The target was a DNA-binding transcriptional regulator of the MarR family from Thermotogae.

Target sequence: MVDNFEFSSTFLLFSDIERLKFQILKSEMDKYKIHPGQIPILFIVKKNPGISQKDLAEKVMLSTSTVAIMLRRMEKSGFVKKIQDENDRRFYHVYLTEKALKIVEKIFKKLKEFERQSFENFTNEEMELLERLLKKILLNLEAMKDEKHF

Starting minibinder sequence: SLFLTKEEIEAMLKDPADHGAEDAYMNVLQLGYAYADAIRDGDPDEELIEIAALIRGHYNKFKASQ

Predicted starting complex, target first:
Amino acid sequence: MVDNFEFSSTFLLFSDIERLKFQILKSEMDKYKIHPGQIPILFIVKKNPGISQKDLAEKVMLSTSTVAIMLRRMEKSGFVKKIQDENDRRFYHVYLTEKALKIVEKIFKKLKEFERQSFENFTNEEMELLERLLKKILLNLEAMKDEKHF
Amino acid sequence: SLFLTKEEIEAMLKDPADHGAEDAYMNVLQLGYAYADAIRDGDPDEELIEIAALIRGHYNKFKASQ
């Protein structure tokens, strides 16, 4: 019987890829004093100007109080504007400032270049296969979460 | 205490798998960034107290689910 604790090379590669992706993107985020969790907020608000704070929290899967704190910090940093809803004073609509729009464009450009370099030399067929395989992993993990077998 | 204690900070830095609830982990992580930023920016104590209470709320909900 083999007594060592080993994971498959595929499992370890997945972990290494995510670690390297984080390291590369963190250095870019540090230039703008942005935390990783703020990036999804910036992109979602750019695509949905005026999104409610409640809907934003649902999209990022965080509590509404957590998102309220994050938006307050981002407003102080000049990234977002909050406009109180005219019909319900407890709700706010979220917009990016001009400063944030410029930063989002720079970050998006870096993410697209990261994507291009990560898949350099992939054929279209390889990309399609990879996408199918990653979706299989995603579905298995979603099933595990729903069934609570883990 | 109204502020995060050293022991609380150390508990929150443990491996996320030890907490057992990914929703609590992600909220605590983002609130942790906000807490650190508030300290760096010299924000009023009321800001730190509010964030700490939210962090404790998520952590206590997770512990209650154990």
């Amino acid at each position: 019987m083999v007594d060592n604790f080993e994971f498959s090379s595929t499992f370890l590669l997945f972990s290494d890829i995510e670690r390297l992706k984080f390291q590369i993107l963190k250095s870019e985020m540090d230039k703008y004093k942005i935390h990783p969790g703020q990036i999804p907020i910036l992109f979602i608000v750019k695509k949905n100007p005026g999104i409610s704070q409640k809907d934003l929290a649902e999209k990022v899967m965080l509590s509404t109080s957590t998102v309220a704190i994050m938006l307050r910090r981002m407003e102080k940093s000049g990234f977002v504007k909050k406009i109180q809803d005219e019909n319900d004073r407890r709700f706010y609509h979220v917009y990016l400032t001009e400063k944030a729009l410029k930063i989002v464009e720079k970050i998006f450009k870096k993410l697209k270049e990261f994507e291009r370099q990560s898949f350099e030399n992939f054929t279209n067929e390889e990309m399609e296969l990879l996408e199918r395989l990653l979706k299989k992993i995603l579905l298995n993990l979603e099933a595990m979460k729903d069934e609570k077998h883990f | 205490s109204l502020f995060l204690t050293k022991e609380e900070i150390e508990a929150m830095l443990k491996d996320p798998a030890d907490h057992g609830a990914e929703d609590a982990y992600m909220n605590v992580l983002q609130l942790g960034y906000a807490y650190a930023d508030a300290i760096r920016d010299g924000d009023p104590d009321e800001e730190l107290i509010e964030i700490a209470a939210l962090i404790r709320g998520h952590y206590n909900k997770f512990k209650a689910s154990q």

All structures and binding outcomes described here came from computation, not from experiment.

## Variant 1: positions 27 and 43

The binder received valine in place of Asn27 and tyrosine in place of Asp43. Asn27 had hydrogen-bonded to the target's Ser63 and Thr66, while Asp43 had formed salt bridges with its Arg73 and Lys76. Predicted affinity decreased sharply, and the variant could not be placed reliably. Valine's side chain cannot hydrogen-bond and tyrosine is uncharged, so either swap may have been responsible.

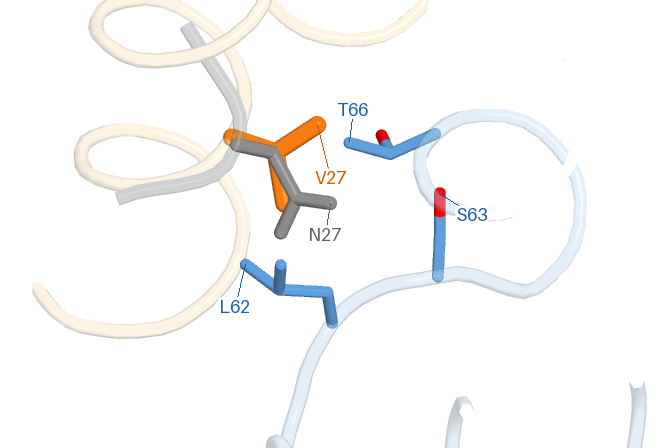
Valine (orange) in place of Asn27 (gray), overlaid on the parent pose, with target Leu62, Ser63 and Thr66 in blue. Here and below, any dashes link polar atoms that lie close in one sampled model; the description keeps to bonds found in a majority of the models.

## Variant 2: positions 33, 37 and 47

This variant carried phenylalanine in place of both Tyr33 and Asp37, and aspartate in place of Glu47. On the target, Tyr33 had touched His35 and Pro36, Asp37 had hydrogen-bonded to His35, and Glu47 had paired with Arg72 and Arg73. By the model, it was less likely to bind. No dependable pose emerged, but losing the His35 bond or shortening the acidic side chain could have contributed.

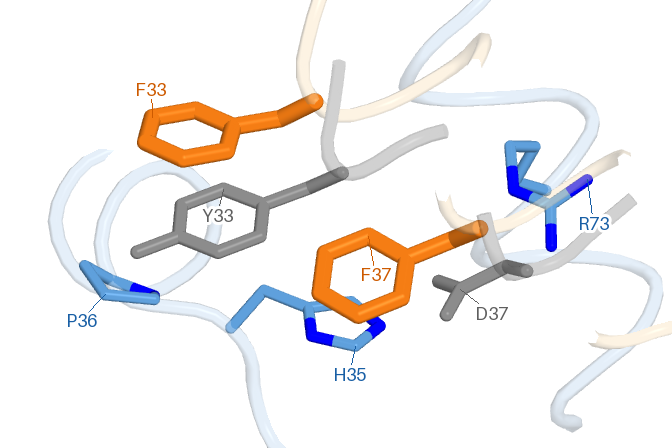
Phenylalanine in place of Asp37 and Tyr33, with target His35, Pro36 and Arg73.

## Variant 3: positions 28 and 30

Isoleucine in place of Val28 accompanied asparagine in place of Gln30. Val28 had made no lasting contact, whereas Gln30 had rested against target Leu62 and Met70. Predicted affinity increased, and this became the parent sequence. Ile28 also lacked a partner, and Asn30 kept only Met70. The shorter amide may have fitted more comfortably, although no new contact explained the gain.

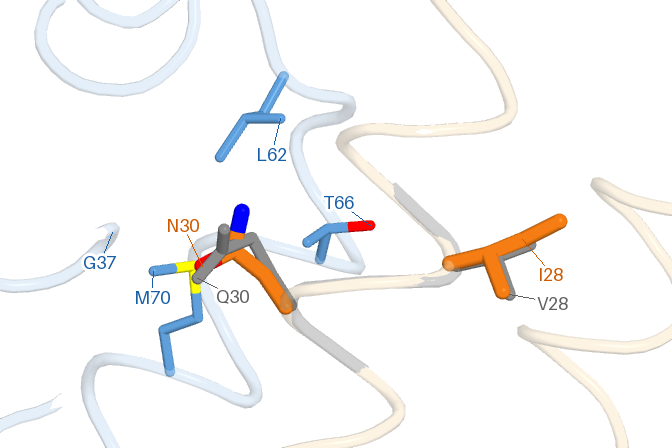
Asparagine in place of Gln30 and isoleucine in place of Val28, with target Leu62, Thr66 and Met70.

## Variant 4: positions 40 and 65

Glutamate in place of Arg40 and arginine in place of Ser65 altered binder positions without steady target contacts. The model judged binding more likely, and both swaps were carried forward. Neither new residue engaged the target, but binder Asp18 now touched target Ser63, and binder His58 hydrogen-bonded to target Thr66. Negative charge at position 40 may have suited the target's basic residues from a distance.

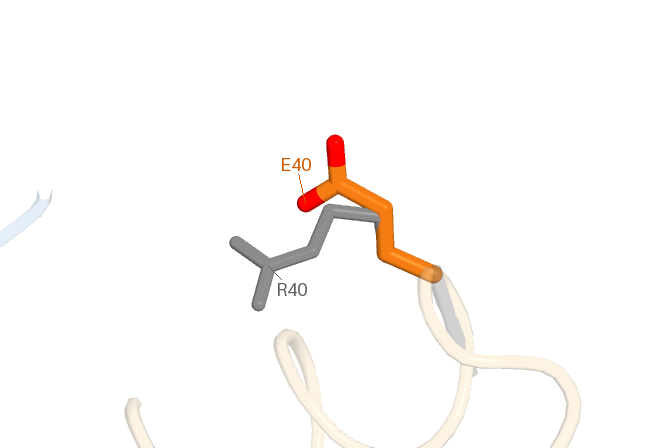
Glutamate in place of Arg40, with no target residue close enough to draw.

## Variant 5: positions 27 and 31

The swaps were isoleucine in place of Asn27, the partner of target Ser63 and Thr66, and histidine in place of Leu31, which had lain against target Thr66 and Ile69. A large decrease in predicted affinity followed, leaving the pose uncertain. Plausibly, the pair removed hydrogen bonds while putting a polar ring into a largely nonpolar contact.

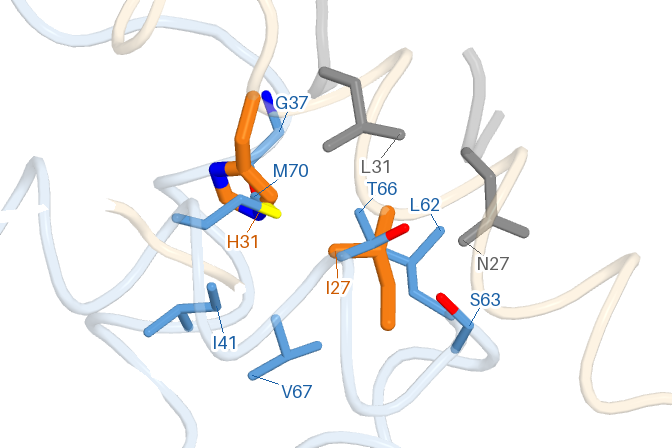
Isoleucine in place of Asn27 and histidine in place of Leu31, overlaid on the parent pose near target Leu62, Ser63 and Thr66.

## Variant 6: positions 41 and 54

Arginine in place of Asp41 was combined with threonine in place of Leu54. Asp41 had paired with the target's Arg73, and Leu54 had touched its Ser65 and Ile69. Predicted affinity decreased. Arg41 reached target Lys76 and Ser77 but sat near the like charge of Arg73, Thr54 kept only Ile69, and binder Asp37 traded target His35 for a salt bridge with Arg73. Repulsion and reduced packing were both possible causes.

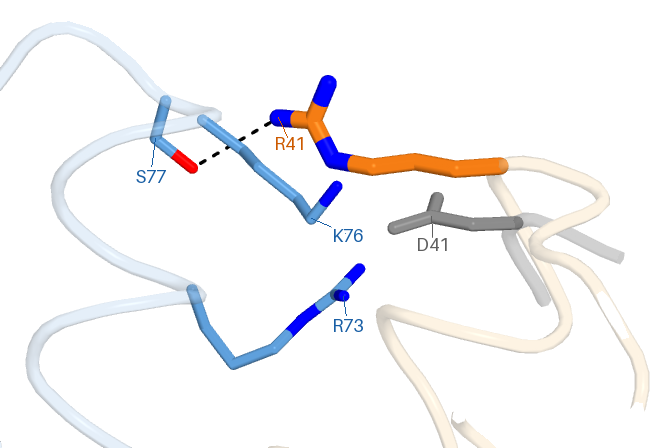
Arginine in place of Asp41, with target Arg73, Lys76 and Ser77.

## Variant 7: positions 18 and 47

Here the binder had histidine in place of Asp18, which had touched target Ser63, and tyrosine in place of Glu47, which had paired with target Arg72, Arg73 and Lys76. Predicted affinity was essentially unchanged, so the parent sequence was retained. In a shifted pose, His18 lacked a steady partner and Tyr47 lay against the arginines. That packing, with a new salt bridge from binder Asp41 to Lys76, may have offset the lost charge.

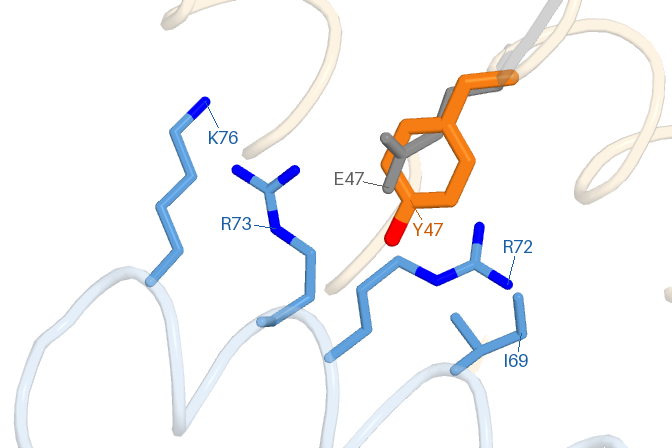
Tyrosine in place of Glu47, with target Ile69, Arg72, Arg73 and Lys76.

## Variant 8: positions 18, 19 and 65

This variant had glutamate in place of Asp18, arginine in place of His19 and serine in place of Arg65. Asp18 had touched target Ser63, His19 had grazed target Glu58, and Arg65 had been free. By the model, it was about as likely to bind, and it was not adopted. The pose shifted, and none of the new residues held a contact. Restoring serine without evident cost suggested that Arg65 was dispensable.

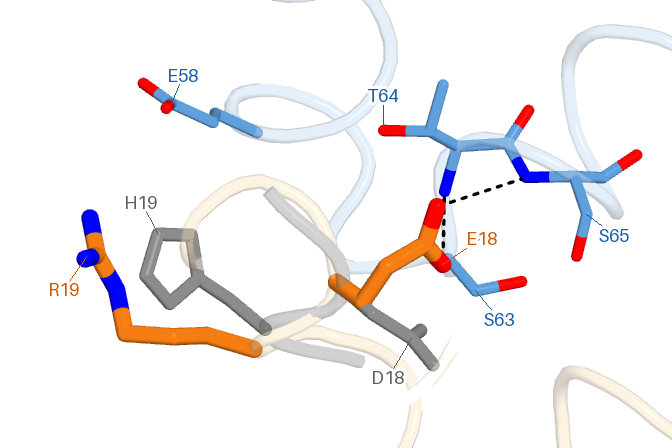
Glutamate in place of Asp18 and arginine in place of His19, with target Glu58 and Ser63.

## Variant 9: positions 27 and 34

Glutamate in place of Asn27 came with leucine in place of Ala34. Asn27 had bonded to target Ser63 and Thr66, and Ala34 had touched target Arg73. Predicted affinity held about level, and the parent sequence stood. Glu27 preserved the hydrogen bonds, which probably explained its tolerance. Leu34 additionally reached target Ile69 and Met70, but losses elsewhere, including binder Leu31's contact with Ile69, may have cancelled any benefit.

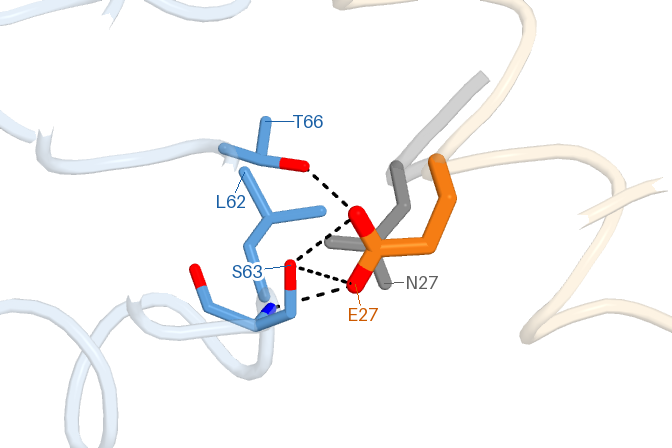
Glutamate in place of Asn27, with target Leu62, Ser63 and Thr66.

## Variant 10: positions 31 and 54

Proline in place of Leu31 and glutamate in place of Leu54 changed residues that had both packed against target Ile69. The variant was far less likely to bind, by the model, and had no well-defined pose. Proline may have distorted the binder's second helix, and glutamate may have been poorly suited to a hydrophobic neighbour.

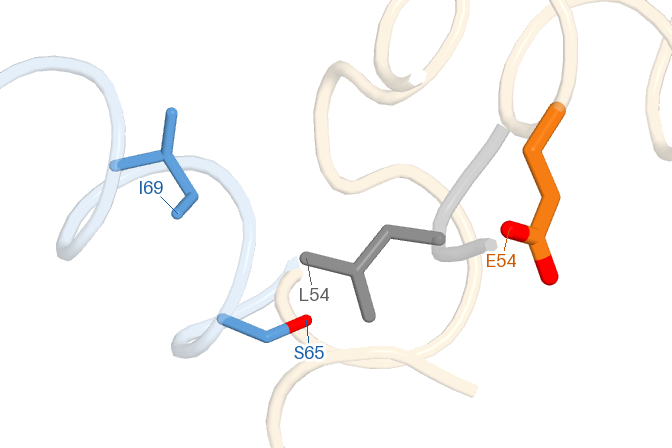
Glutamate in place of Leu54, overlaid on the parent pose near target Ser65 and Ile69.

## Variant 11: positions 18, 26 and 61

The binder took glutamate in place of both Asp18 and Lys61, and arginine in place of Met26. Asp18 had touched target Ser63, Met26 had only brushed target Leu62, and Lys61 had lacked a partner. Predicted affinity increased, and all three swaps entered the parent sequence. Arg26 packed against Leu62 and hydrogen-bonded to the backbone of target Val60 and Met61, while neither glutamate made steady contact. Arginine's long reach and hydrogen-bond donors offered a likely explanation, although that swap was not tested alone.

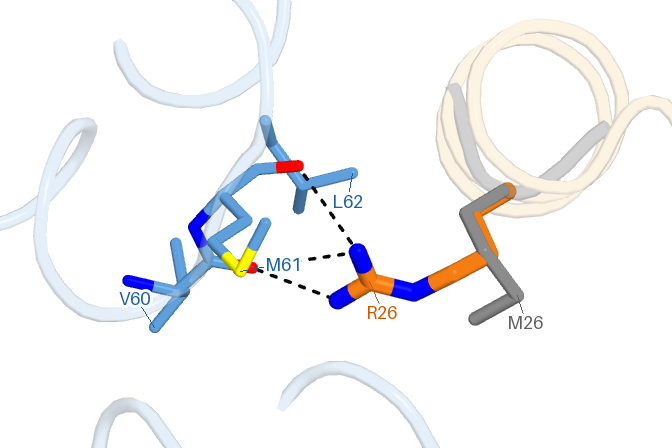
Arginine in place of Met26, with target Val60, Met61 and Leu62.

## Variant 12: positions 26, 27 and 50

The swaps were proline in place of Arg26, glutamine in place of Asn27 and aspartate in place of Glu50. Arg26 and Asn27 had bonded to the target's Val60–Ser63 loop, and Glu50 had engaged its Ile69 and Arg72. The model found binding less likely. Gln27 preserved asparagine's bonds, but Pro26 kept only the packing against target Leu62, and Asp50 lost contact. The swaps at 26 and 50 were therefore the likelier causes.

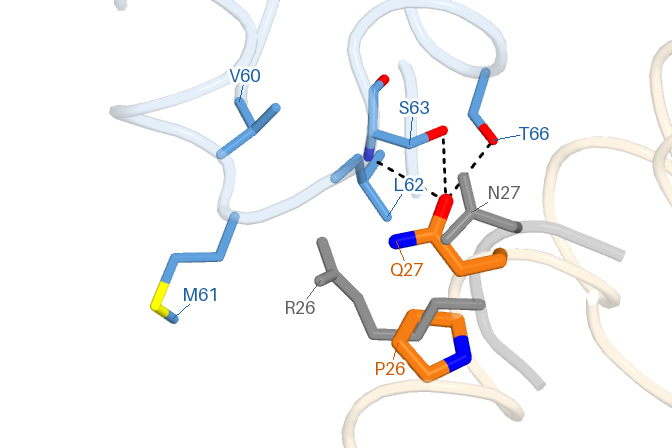
Glutamine in place of Asn27 and proline in place of Arg26, with target Val60 to Ser63 and Thr66.

## Variant 13: positions 34 and 38

Glycine in place of Ala34 was paired with lysine in place of Ala38. Both alanines had touched target Arg73, the latter only faintly. Predicted affinity decreased steeply, and no reliable complex was obtained. Glycine could have loosened the helix and removed packing, while lysine could have repelled Arg73.

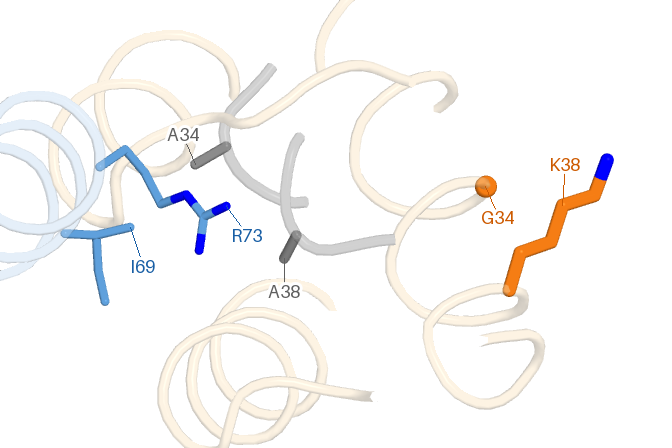
Glycine in place of Ala34 and lysine in place of Ala38, overlaid on the parent pose near target Ile69 and Arg73.

## Variant 14: positions 27 and 33

This variant had tryptophan in place of Asn27, which had bonded to target Ser63 and Thr66, and serine in place of Tyr33, which had covered target His35 and Pro36. Binding became much less likely, by the model. Trp27 bonded to the backbone of target Met61 but lost the bonds to Ser63 and Thr66, and Ser33 no longer reached Pro36. Either loss may have outweighed the new bond.

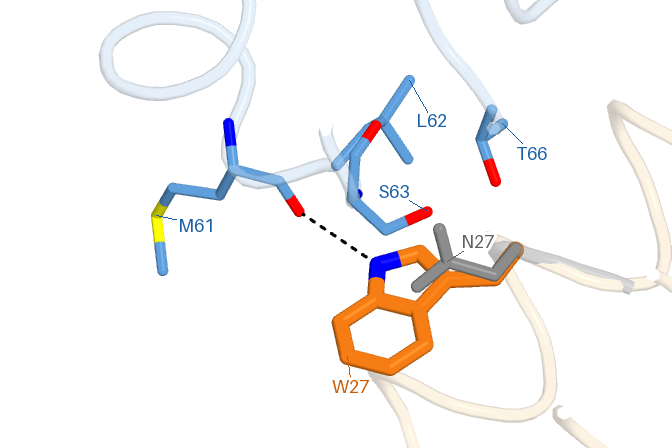
Tryptophan in place of Asn27, with target Met61, Leu62, Ser63 and Thr66.

## Variant 15: positions 37 and 43

Leucine in place of Asp37 accompanied glutamine in place of Asp43. Asp37 had hydrogen-bonded to target His35, and Asp43 had paired with target Arg73 and Lys76. Predicted affinity decreased greatly. The pose was unresolved, but removing negative charge beside this basic patch was a plausible cause.

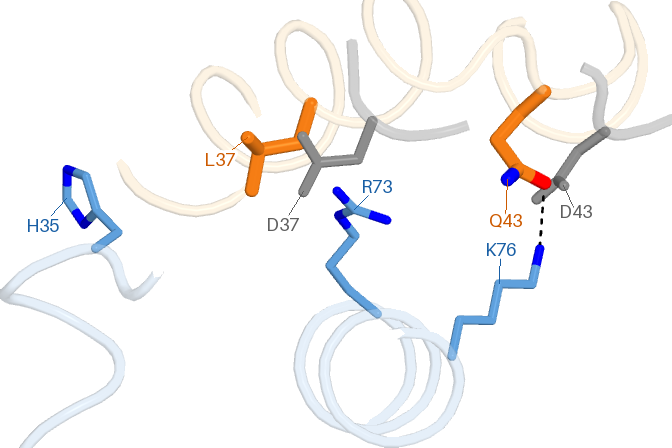
Leucine in place of Asp37 and glutamine in place of Asp43, with target His35, Arg73 and Lys76.

## Variant 16: positions 33 and 54

The binder carried phenylalanine in place of Tyr33 and valine in place of Leu54. Tyr33 had touched the target's His35 and Pro36, and Leu54 its Ser65 and Ile69. Predicted affinity scarcely moved, and the swaps were not kept. Phe33 preserved the ring's contacts, suggesting that the hydroxyl mattered little, while Val54 still reached Ile69.

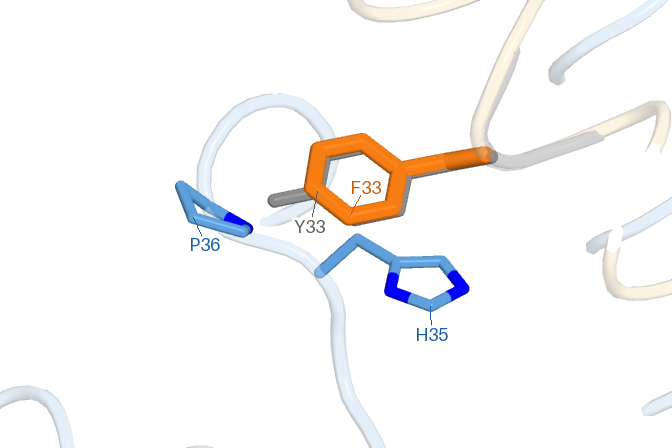
Phenylalanine in place of Tyr33, with target His35 and Pro36.

## Variant 17: positions 11 and 19

Glutamate in place of Ala11 and asparagine in place of His19 altered the binder's first helix, where neither residue had held a target contact. The model rated binding about equally likely, leaving the parent sequence unchanged. The new side chains also stayed out of the interface, presumably explaining the result.

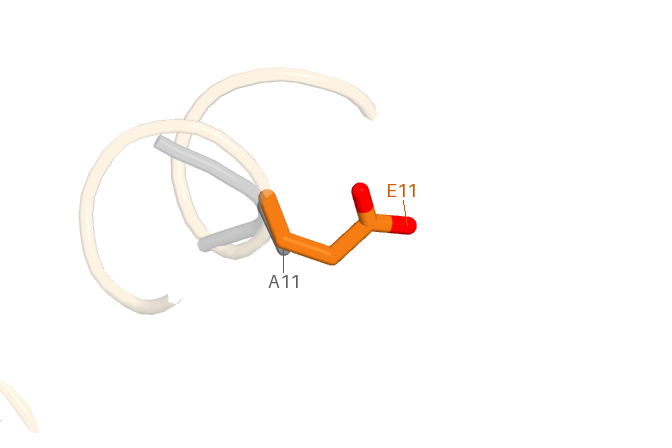
Glutamate in place of Ala11, with no target residue close enough to draw.

## Variant 18: positions 30 and 34

Glutamate in place of Asn30 was combined with lysine in place of Ala34. The old residues had touched target Met70 and Arg73, respectively. Predicted affinity decreased sharply, and the model settled on no clear pose. Charge beside nonpolar Met70, repulsion between lysine and Arg73, or both may have been responsible.

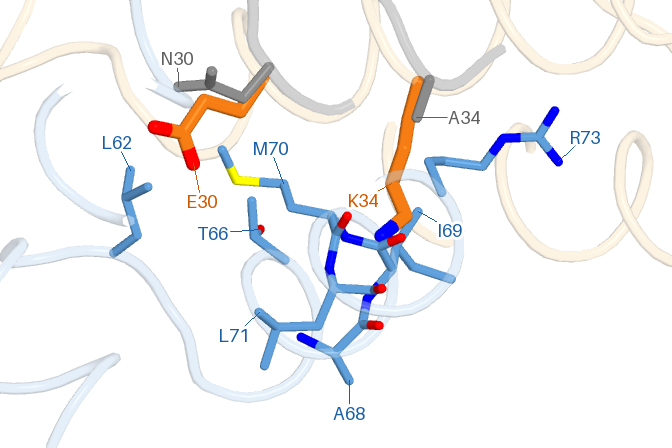
Glutamate in place of Asn30 and lysine in place of Ala34, overlaid on the parent pose near target Ile69, Met70 and Arg73.

## The resulting design and the target's preferences

Variant 11 was the best design overall, with a confidently modelled interface and much higher predicted affinity than the start. It had acquired Glu18, Arg26, Ile28, Asn30, Glu40, Glu61 and Arg65.

Final sequence: SLFLTKEEIEAMLKDPAEHGAEDAYRNILNLGYAYADAIEDGDPDEELIEIAALIRGHYNEFKARQ

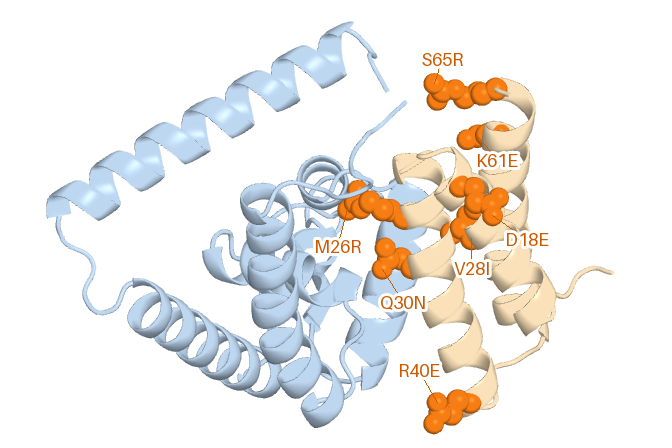
The final complex, with the target pale blue, the binder pale orange and side chains differing from the start as orange spheres.

The binder's second and third helices carried the modelled interface, although individual preferences remained inferences because swaps always came in groups. Facing the target's Val60–Ser63 loop, the predictions favored hydrogen bonding: arginine at 26, histidine at 58, and a side chain at 27 able to bond to target Ser63 and Thr66. Asparagine, glutamate and glutamine all made those bonds, whereas variants with valine, isoleucine or tryptophan there fared much worse.

In the centre, the predictions favored nonpolar Leu31, Ile51 and leucine or valine at 54 around target Ile69, and a neutral amide at 30 against target Met70. They also favored an aromatic ring at 33 over target His35 and Pro36, and alanine or leucine at 34.

Toward target His35, Arg72, Arg73 and Lys76, they favored an acidic binder surface of Asp37, Asp41, Asp43, Glu47 and Glu50, though tyrosine was tolerated at 47. They argued against removing the aspartates, adding positive charge near Arg73, placing charge in the nonpolar centre, or introducing proline or glycine along the binding face of the second helix.